Designing a minibinder against ribonuclease VapC

The target is ribonuclease VapC from the Terrabacteria group.

Target sequence: MPRIPIVTSGTVADVLVDTDIFIDHLRGAAALAPGKHRLHYSVVTRAELFAGSSATDAVSRLLSPFREVLVTRDVAERAGRIRRECGVRLPDALIAATALEHGLTVATRNRGDFEKVRGVRIRALR

Starting binder: SRRRRNEERGLRMFASWFVLLALNAGDPEAFEKAKKELNAALKAFKKRKLSLDETFARIREIMRKYFGDRYAKALEAAEELARESIRKAEQQ

Predicted starting complex, target first:
């Protein structure tokens, strides 16, 4: 009988949901471990959803229960360094920088893009 | 058929948003029960036991059953977006 519970870093985690999970991947979303996750999204994800739909008021209502994370100067500067050093596309660099600045784990189907970024914790889905 | 594939794609979008909202509630037991019922509703649609409208209504009932009205506005918005996607695909 254990006297001290084993707690892993993945049992309670703040998660930054990448855009492709947000839009169209039921299996990916369902693979997130049920738990006390606080789901976050970047304003980059808001931008992509606004680009993909003219029903922008509905996009705003859909996003309202989740925690929005802004692209600050620190995030933007880190993203620029990531793009230069790792060669990832700017939207992915912004997501990675957001995760690093805020201590979030990235939930994504696109593990390969984020594996190039040192220090990013990835919950690869699929 | 093409119409059927468009409807399945729209329901998949809707279901993905349902799952994210349910995860955000932070209740693992409710999430697993809601996910099971969601999958059953989607299967019933695939087997033509539920119409598209009945499937949307069933999934809204599942959300209310496990999470009350907490996510009602967000899920209504998700349905609007899914139906828009279906309509646009039908027009092409």
């Amino acid at each position: 009988m254990p006297r001290i519970p084993i707690v892993t870093s993945g049992t309670v985690a703040d998660v930054l949901v990448d855009t492709d999970i947000f839009i169209d991947h039921l299996r990916g979303a369902a693979a997130l471990a049920p738990g006390k996750h606080r789901l976050h999204y970047s304003v980059v994800t808001r931008a992509e959803l606004f680009a993909g739909s003219s029903a922008t008021d509905a996009v705003s209502r859909l996003l309202s229960p989740f925690r929005e994370v802004l692209v600050t100067r620190d995030v933007a500067e880190r993203a620029g360094r990531i793009r230069r050093e790792c060669g990832v596309r700017l939207p992915d660099a912004l997501i990675a920088a957001t995760a690093l600045e805020h201590g979030l784990t990235v939930a994504t189907r696109n593990r390969g893009d984020f594996e190039k970024v040192r220090g990013v914790r990835i919950r690869a889905l699929r | 058929s093409r119409r059927r594939r468009n409807e399945e794609r729209g329901l998949r979008m809707f279901a993905s948003w349902f799952v994210l909202l349910a995860l955000n509630a932070g209740d693992p037991e409710a999430f697993e029960k809601a996910k099971k019922e969601l999958n059953a509703a989607l299967k019933a649609f695939k087997k033509r036991k539920l119409s598209l409208d009945e499937t949307f209504a069933r999934i809204r009932e599942i959300m209310r059953k496990y999470f009350g009205d907490r996510y009602a506005k967000a899920l209504e918005a998700a349905e609007e977006l899914a139906r828009e996607s279906i309509r646009k695909a039908e027009q092409q």

All structures and effects described here are computed, not measured in experiments.

Problem: What happens when the binder's serine 16 changes to threonine in its first helix, together with alanine 77 to leucine in its fourth?

Solution: The predicted effect is strongly negative. Ser16 originally hydrogen-bonds to the backbone of target His25 and Leu26, while Ala77 rests against target Ala58, Arg61 and Leu62. The variant has no reliable binding arrangement. Either larger side chain could crowd the interface, so the starting design remains the current lead.

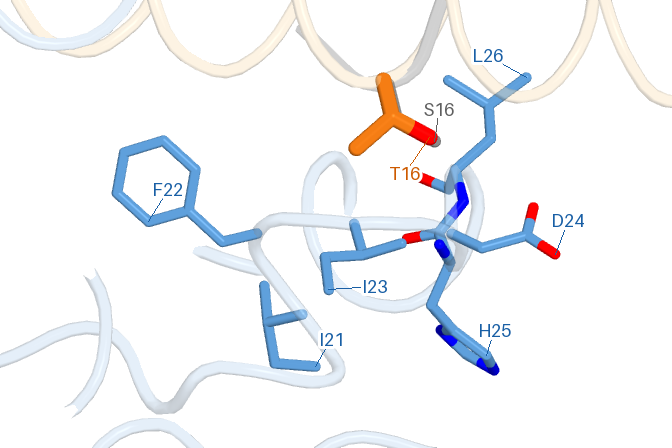
Serine 16 to threonine, overlaid on the earlier pose near target His25 and Leu26, with the old side chain gray, the new one orange and target residues blue. Here and below, any dashes link polar atoms that lie close in one sampled model; the text goes by what most predictions agree on, which may be fewer bonds.

Problem: How does glycine 26 to leucine, in a binder loop, fare?

Solution: It is predicted to bind better and becomes the current lead. Glycine only grazes target Gly35 and Lys36, whereas leucine settles against Gly35. The added nonpolar contact may outweigh the loss of binder Asn24's hydrogen bond to the target's Leu39 backbone.

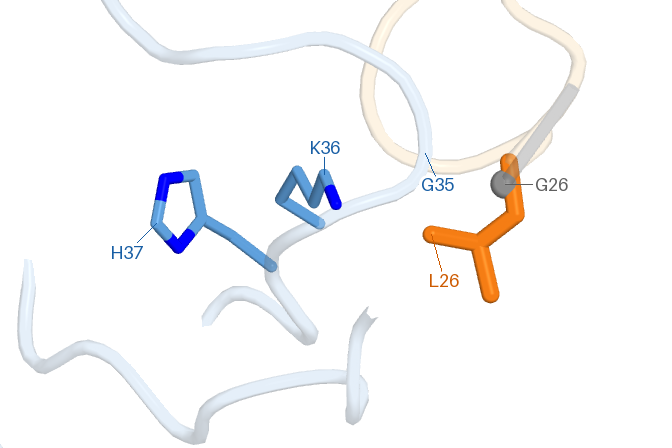
Glycine 26 to leucine beside target Gly35, Lys36 and His37.

Problem: What about alanine 77 to glycine?

Solution: Predicted affinity is higher, and the swap is kept. Glycine gives up alanine's packing and merely brushes target Ala58 and Arg61, but binder Ala74 now reaches target Leu62. Although glycine usually destabilizes helices, removing the methyl group may let this one sit closer.

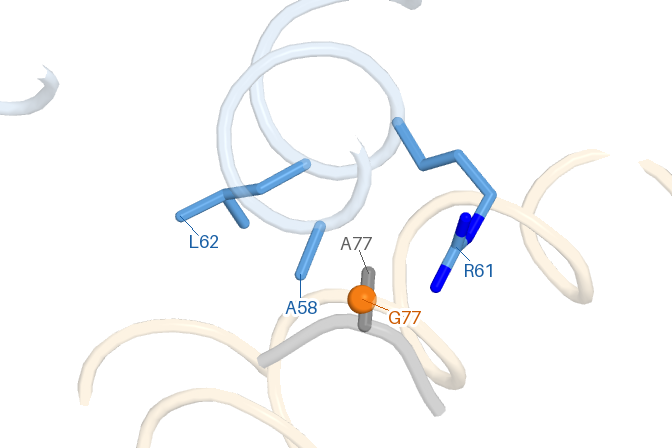
Alanine 77 to glycine facing target Ala58, Arg61 and Leu62.

Problem: Does glutamate 32 to arginine, in the binder's second helix, matter?

Solution: The predicted effect is neutral, so the current lead stands. Glutamate hardly reaches target Pro34, and arginine finds no lasting partner. Binder Ser16 loses its packing against target Leu26, but the charge at this peripheral position seems unimportant.

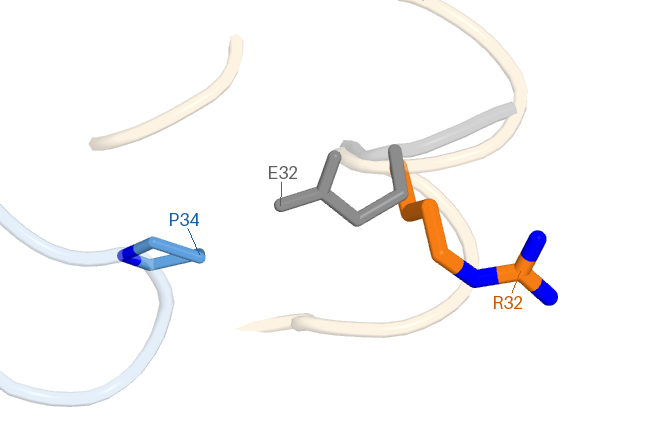
Glutamate 32 to arginine near target Pro34.

Problem: What follows from alanine 78 to tyrosine in the binder's fourth helix?

Solution: This is a much poorer predicted binder and is dropped. Alanine makes only glancing contact with target Leu62, and with tyrosine no dependable complex emerges. Light contact need not mean there is room for an aromatic ring.

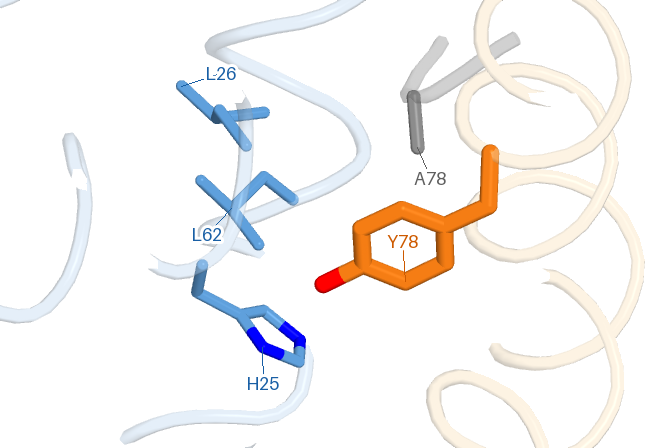
Alanine 78 to tyrosine near target His25, Leu26 and Leu62.

Problem: And alanine 74 to leucine, one turn earlier?

Solution: The swap is expected to hurt badly and is not kept. Alanine nestles against target Leu62 and Pro65, while the leucine variant cannot be placed with confidence. Leucine suits such nonpolar neighbors chemically, so size is the likely obstacle.

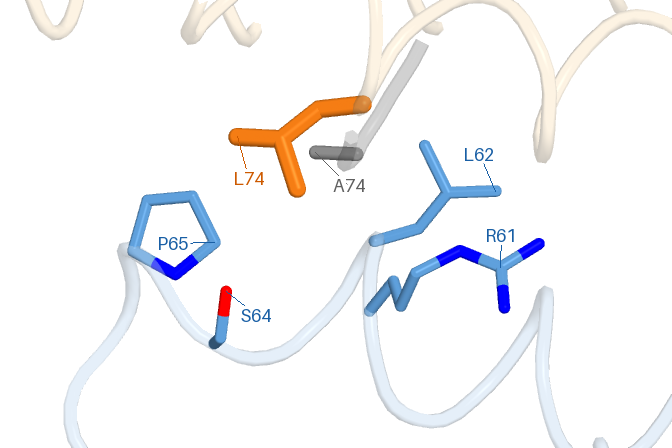
Alanine 74 to leucine beside target Leu62 and Pro65.

Problem: How does the binder's first helix respond to leucine 21 to proline?

Solution: Predicted affinity is far lower, and the current lead stays. Leucine covers target Pro65 and Phe66, but the proline variant has no convincing bound position. Proline shortens the side chain's reach and lacks a backbone NH, so it probably distorts the helix too.

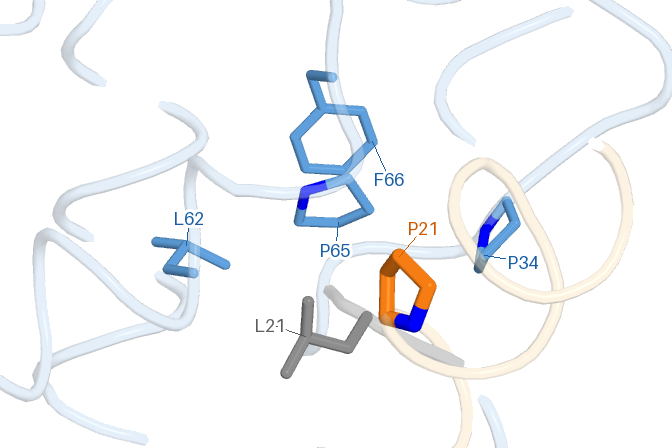
Leucine 21 to proline opposite target Pro65 and Phe66.

Problem: Next door, what does leucine 20 to tryptophan do?

Solution: Predicted binding is about the same, so leucine stays. It contacts target Ile21, Phe22, His25 and Phe66. Tryptophan trades His25 for Val17, Ala29, Leu32 and Leu39, and hydrogen-bonds to the Ile21 and Phe22 backbone. Losses elsewhere may offset this: binder Trp17 gives up its hydrogen bond to target Phe22, and binder Leu81 its packing against target Leu62.

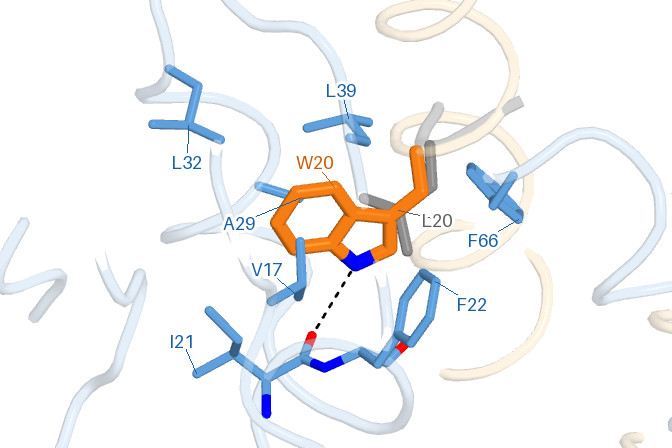
Leucine 20 to tryptophan among target Ile21, Phe22, Leu32, Leu39 and Phe66.

Problem: What is the effect of glycine 77 to histidine in the binder?

Solution: It is predicted to bind far worse, and glycine is retained. Glycine skims target Ala58 and Arg61, while histidine leaves the complex unresolved. Limited space would explain this and glycine's advantage over alanine, and would fit the earlier round that included leucine here.

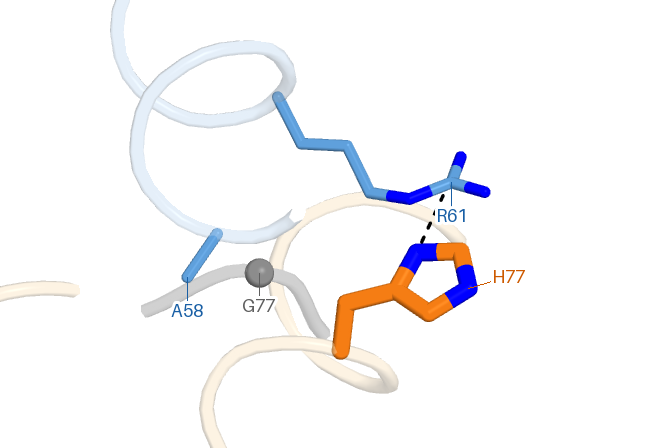
Glycine 77 to histidine facing target Ala58 and Arg61.

Problem: Suppose methionine 13 to glycine, in the binder's first helix, accompanies tyrosine 71 to asparagine in its fourth?

Solution: The pair is expected to help and gives the new current lead. Met13 grazes target Ile23, whereas Gly13 lies lightly along target His25 through Gly28. Asn71 keeps tyrosine's contact with target Pro65.

Binder Ser16 gains hydrogen bonds to target His25 while letting go of target Leu26. Binder Trp17 picks up that leucine but loses its hydrogen bond to target Phe22. The first helix may be seated more favorably, though neither swap can be credited alone.

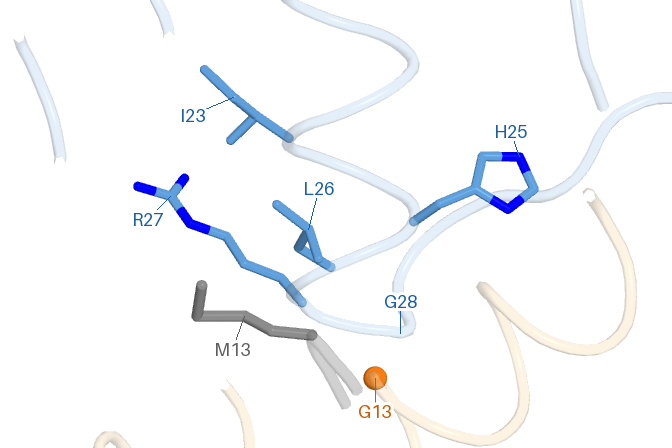
Methionine 13 to glycine near target Ile23 and His25 through Gly28.

Problem: How does the binder's leucine 21 to methionine compare?

Solution: Predicted affinity is essentially unchanged, and the swap is set aside. Methionine keeps target Pro65 but loses Phe66, and binder Ala74 slips off target Leu62. A flexible, nonpolar chain of similar size appears to be an adequate substitute.

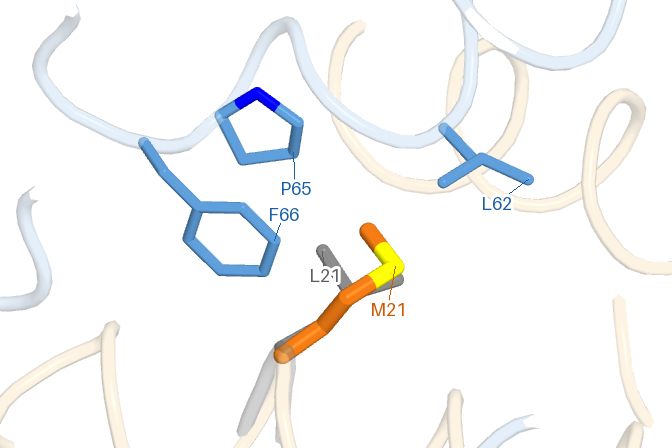
Leucine 21 to methionine near target Leu62, Pro65 and Phe66.

Problem: What comes of arginine 12 to glutamine with leucine 20 to glutamate, both in the binder's first helix?

Solution: The predicted effect is severely negative, and neither is kept. In the current lead, Arg12 only brushes target His25 and Gly28, while Leu20 sits among target Phe22, His25, Leu32, Leu39 and Phe66. The variant yields no trustworthy complex. Burying a charge in that largely hydrophobic patch is the likelier cause, although this round cannot separate the swaps.

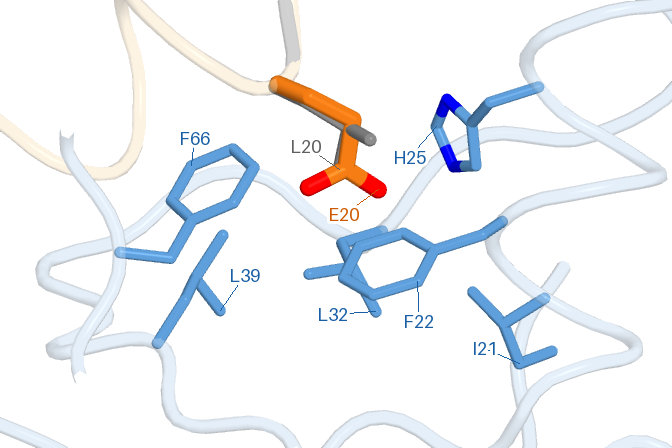
Leucine 20 to glutamate, overlaid on the earlier pose among target Phe22, His25, Leu32, Leu39 and Phe66.

Problem: What does glutamate 80 to methionine do in the binder's fourth helix?

Solution: It is expected neither to help nor to hurt, so glutamate remains. Both side chains lean on target Ala58. Glu80 has already lost its original salt bridge to target Arg61, and in this variant binder Glu76 forms one, perhaps making up for the missing charge.

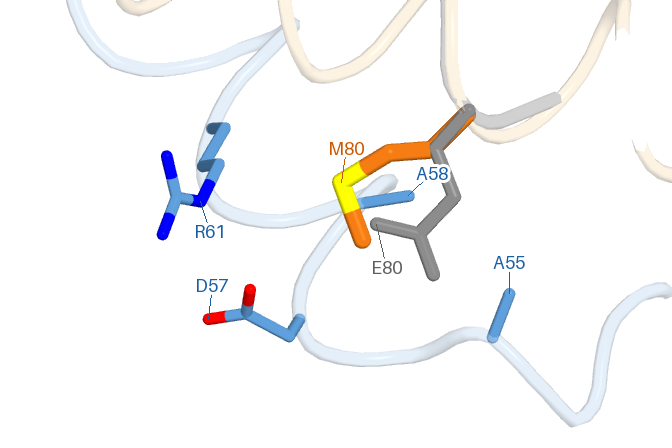
Glutamate 80 to methionine near target Ala58 and Arg61.

Problem: How about alanine 74 to phenylalanine in the same helix?

Solution: The variant is a far poorer predicted binder and is discarded. Phenylalanine retains target Pro65 but loses Leu62, and the binder shifts. Binder Ala15 and Trp17 gain contacts, yet binder Ser16 loses packing and hydrogen bonds with target His25. As with leucine here, bulk probably displaces the helix.

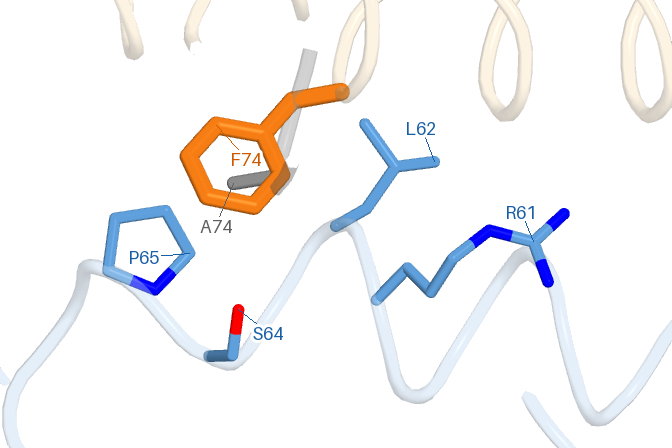
Alanine 74 to phenylalanine beside target Leu62 and Pro65.

Problem: What happens with leucine 81 to valine, farther along that helix?

Solution: The predicted effect is negligible, and the current lead holds. Leucine presses against target Leu26, Ala58 and Leu62, which the shorter valine scarcely reaches. A new contact between binder Leu23 and target His37 may compensate.

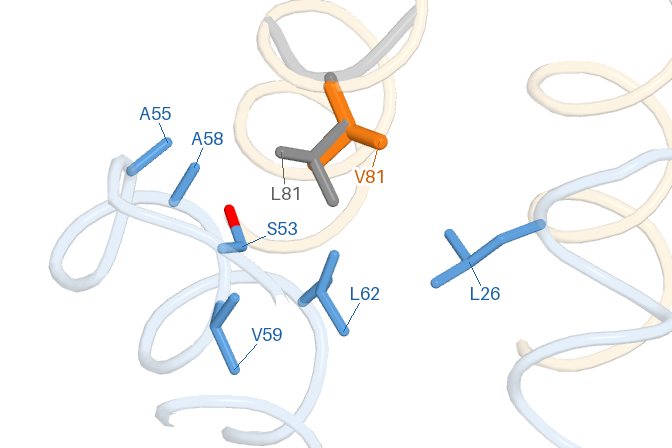
Leucine 81 to valine near target Leu26, Ala58 and Leu62.

Problem: And the binder's glutamate 80 to lysine?

Solution: It is predicted to bind worse and is not adopted. Lysine touches target Ala58 just as glutamate does, so the contacts offer no explanation. Since neutral methionine is tolerated, repulsion from nearby target Arg61 is plausible.

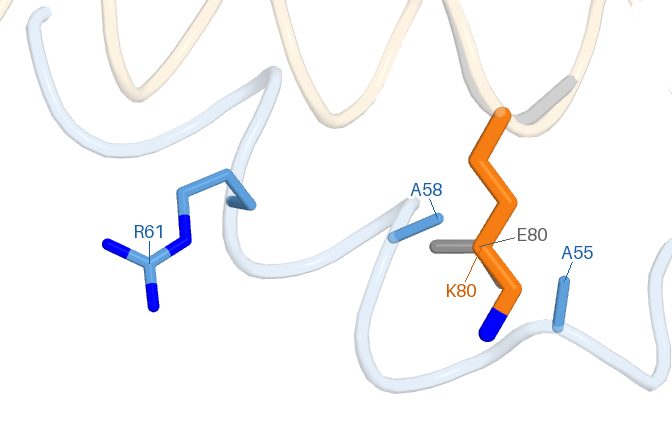
Glutamate 80 to lysine near target Ala55, Ala58 and Arg61.

Problem: What results from leucine 21 to histidine in the binder?

Solution: Predicted affinity is much lower, so leucine is kept. Histidine holds on to target Phe66 but leaves Pro65 for Leu62, hydrogen-bonding to its backbone. Despite new packing by binder Leu20, Pro28 and Glu80, binder Ser16 loses its hydrogen bonds to target His25. A polar ring seems to suit this spot less well than leucine or methionine.

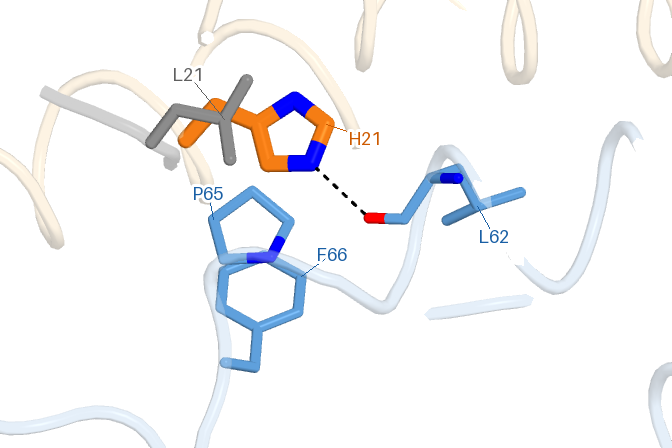
Leucine 21 to histidine beside target Leu62, Pro65 and Phe66.

Problem: What if asparagine 24 to alanine, in the binder's first helix, joins lysine 73 to alanine in its fourth?

Solution: The pair is expected to hurt greatly and is dropped. Asn24 hydrogen-bonds to the backbone of target Leu39 and Pro65 and lies against Leu39 and Phe66, whereas alanine keeps only Phe66. Position 73 grazes target Arg61 either way. Binder Ser16 and Trp17 also loosen their hold on target His25, despite gaining other backbone hydrogen bonds. Losing the asparagine's amide is the likelier cause, but it is not tested alone.

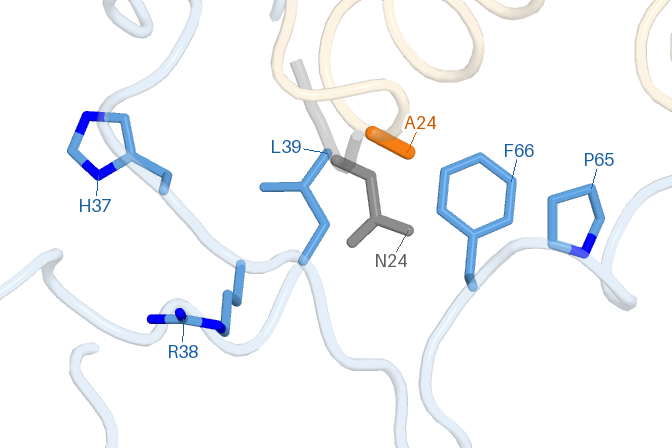
Asparagine 24 to alanine near target Leu39, Pro65 and Phe66.

The best design carries glycine 26 to leucine, alanine 77 to glycine, methionine 13 to glycine and tyrosine 71 to asparagine. It is predicted to bind far better than the starting design, with a confidently modelled interface.

Final binder: SRRRRNEERGLRGFASWFVLLALNALDPEAFEKAKKELNAALKAFKKRKLSLDETFARIREIMRKYFGDRNAKALEGAEELARESIRKAEQQ

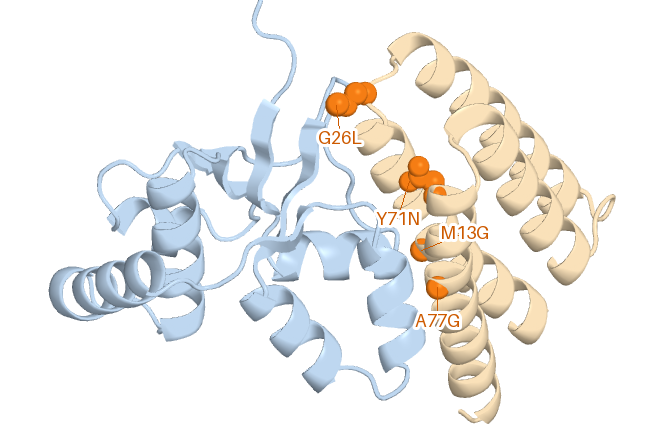
The final complex, with the target pale blue, the binder pale orange and side chains that differ from the start as orange spheres.

So what does VapC want? The predictions favor a first helix that presents Trp17, Leu20 and Leu21 to the largely hydrophobic surface formed by target Phe22, Leu26, Leu32, Leu39, Leu62, Pro65 and Phe66. Tryptophan is tolerated at binder position 20, and methionine at 21. Flanking this core, binder Ser16 hydrogen-bonds to target His25, and binder Asn24 to the backbone of target Leu39 and Pro65. The binder's loop benefits from leucine at 26, which ends up against target Val12, Lys36 and His37. Glycine at 13 and asparagine at 71 are supported only as a pair.

Along the binder's fourth helix, the predictions favor small residues facing target Ala58 through Pro65: alanine at 74 and 78, and glycine at 77. Position 80 accepts glutamate or methionine, and 81 leucine or valine. They disfavor bulk at 74, 77 or 78, proline or histidine at 21, lysine at 80 and, less certainly, burying a charge at 20 or removing the amide at 24.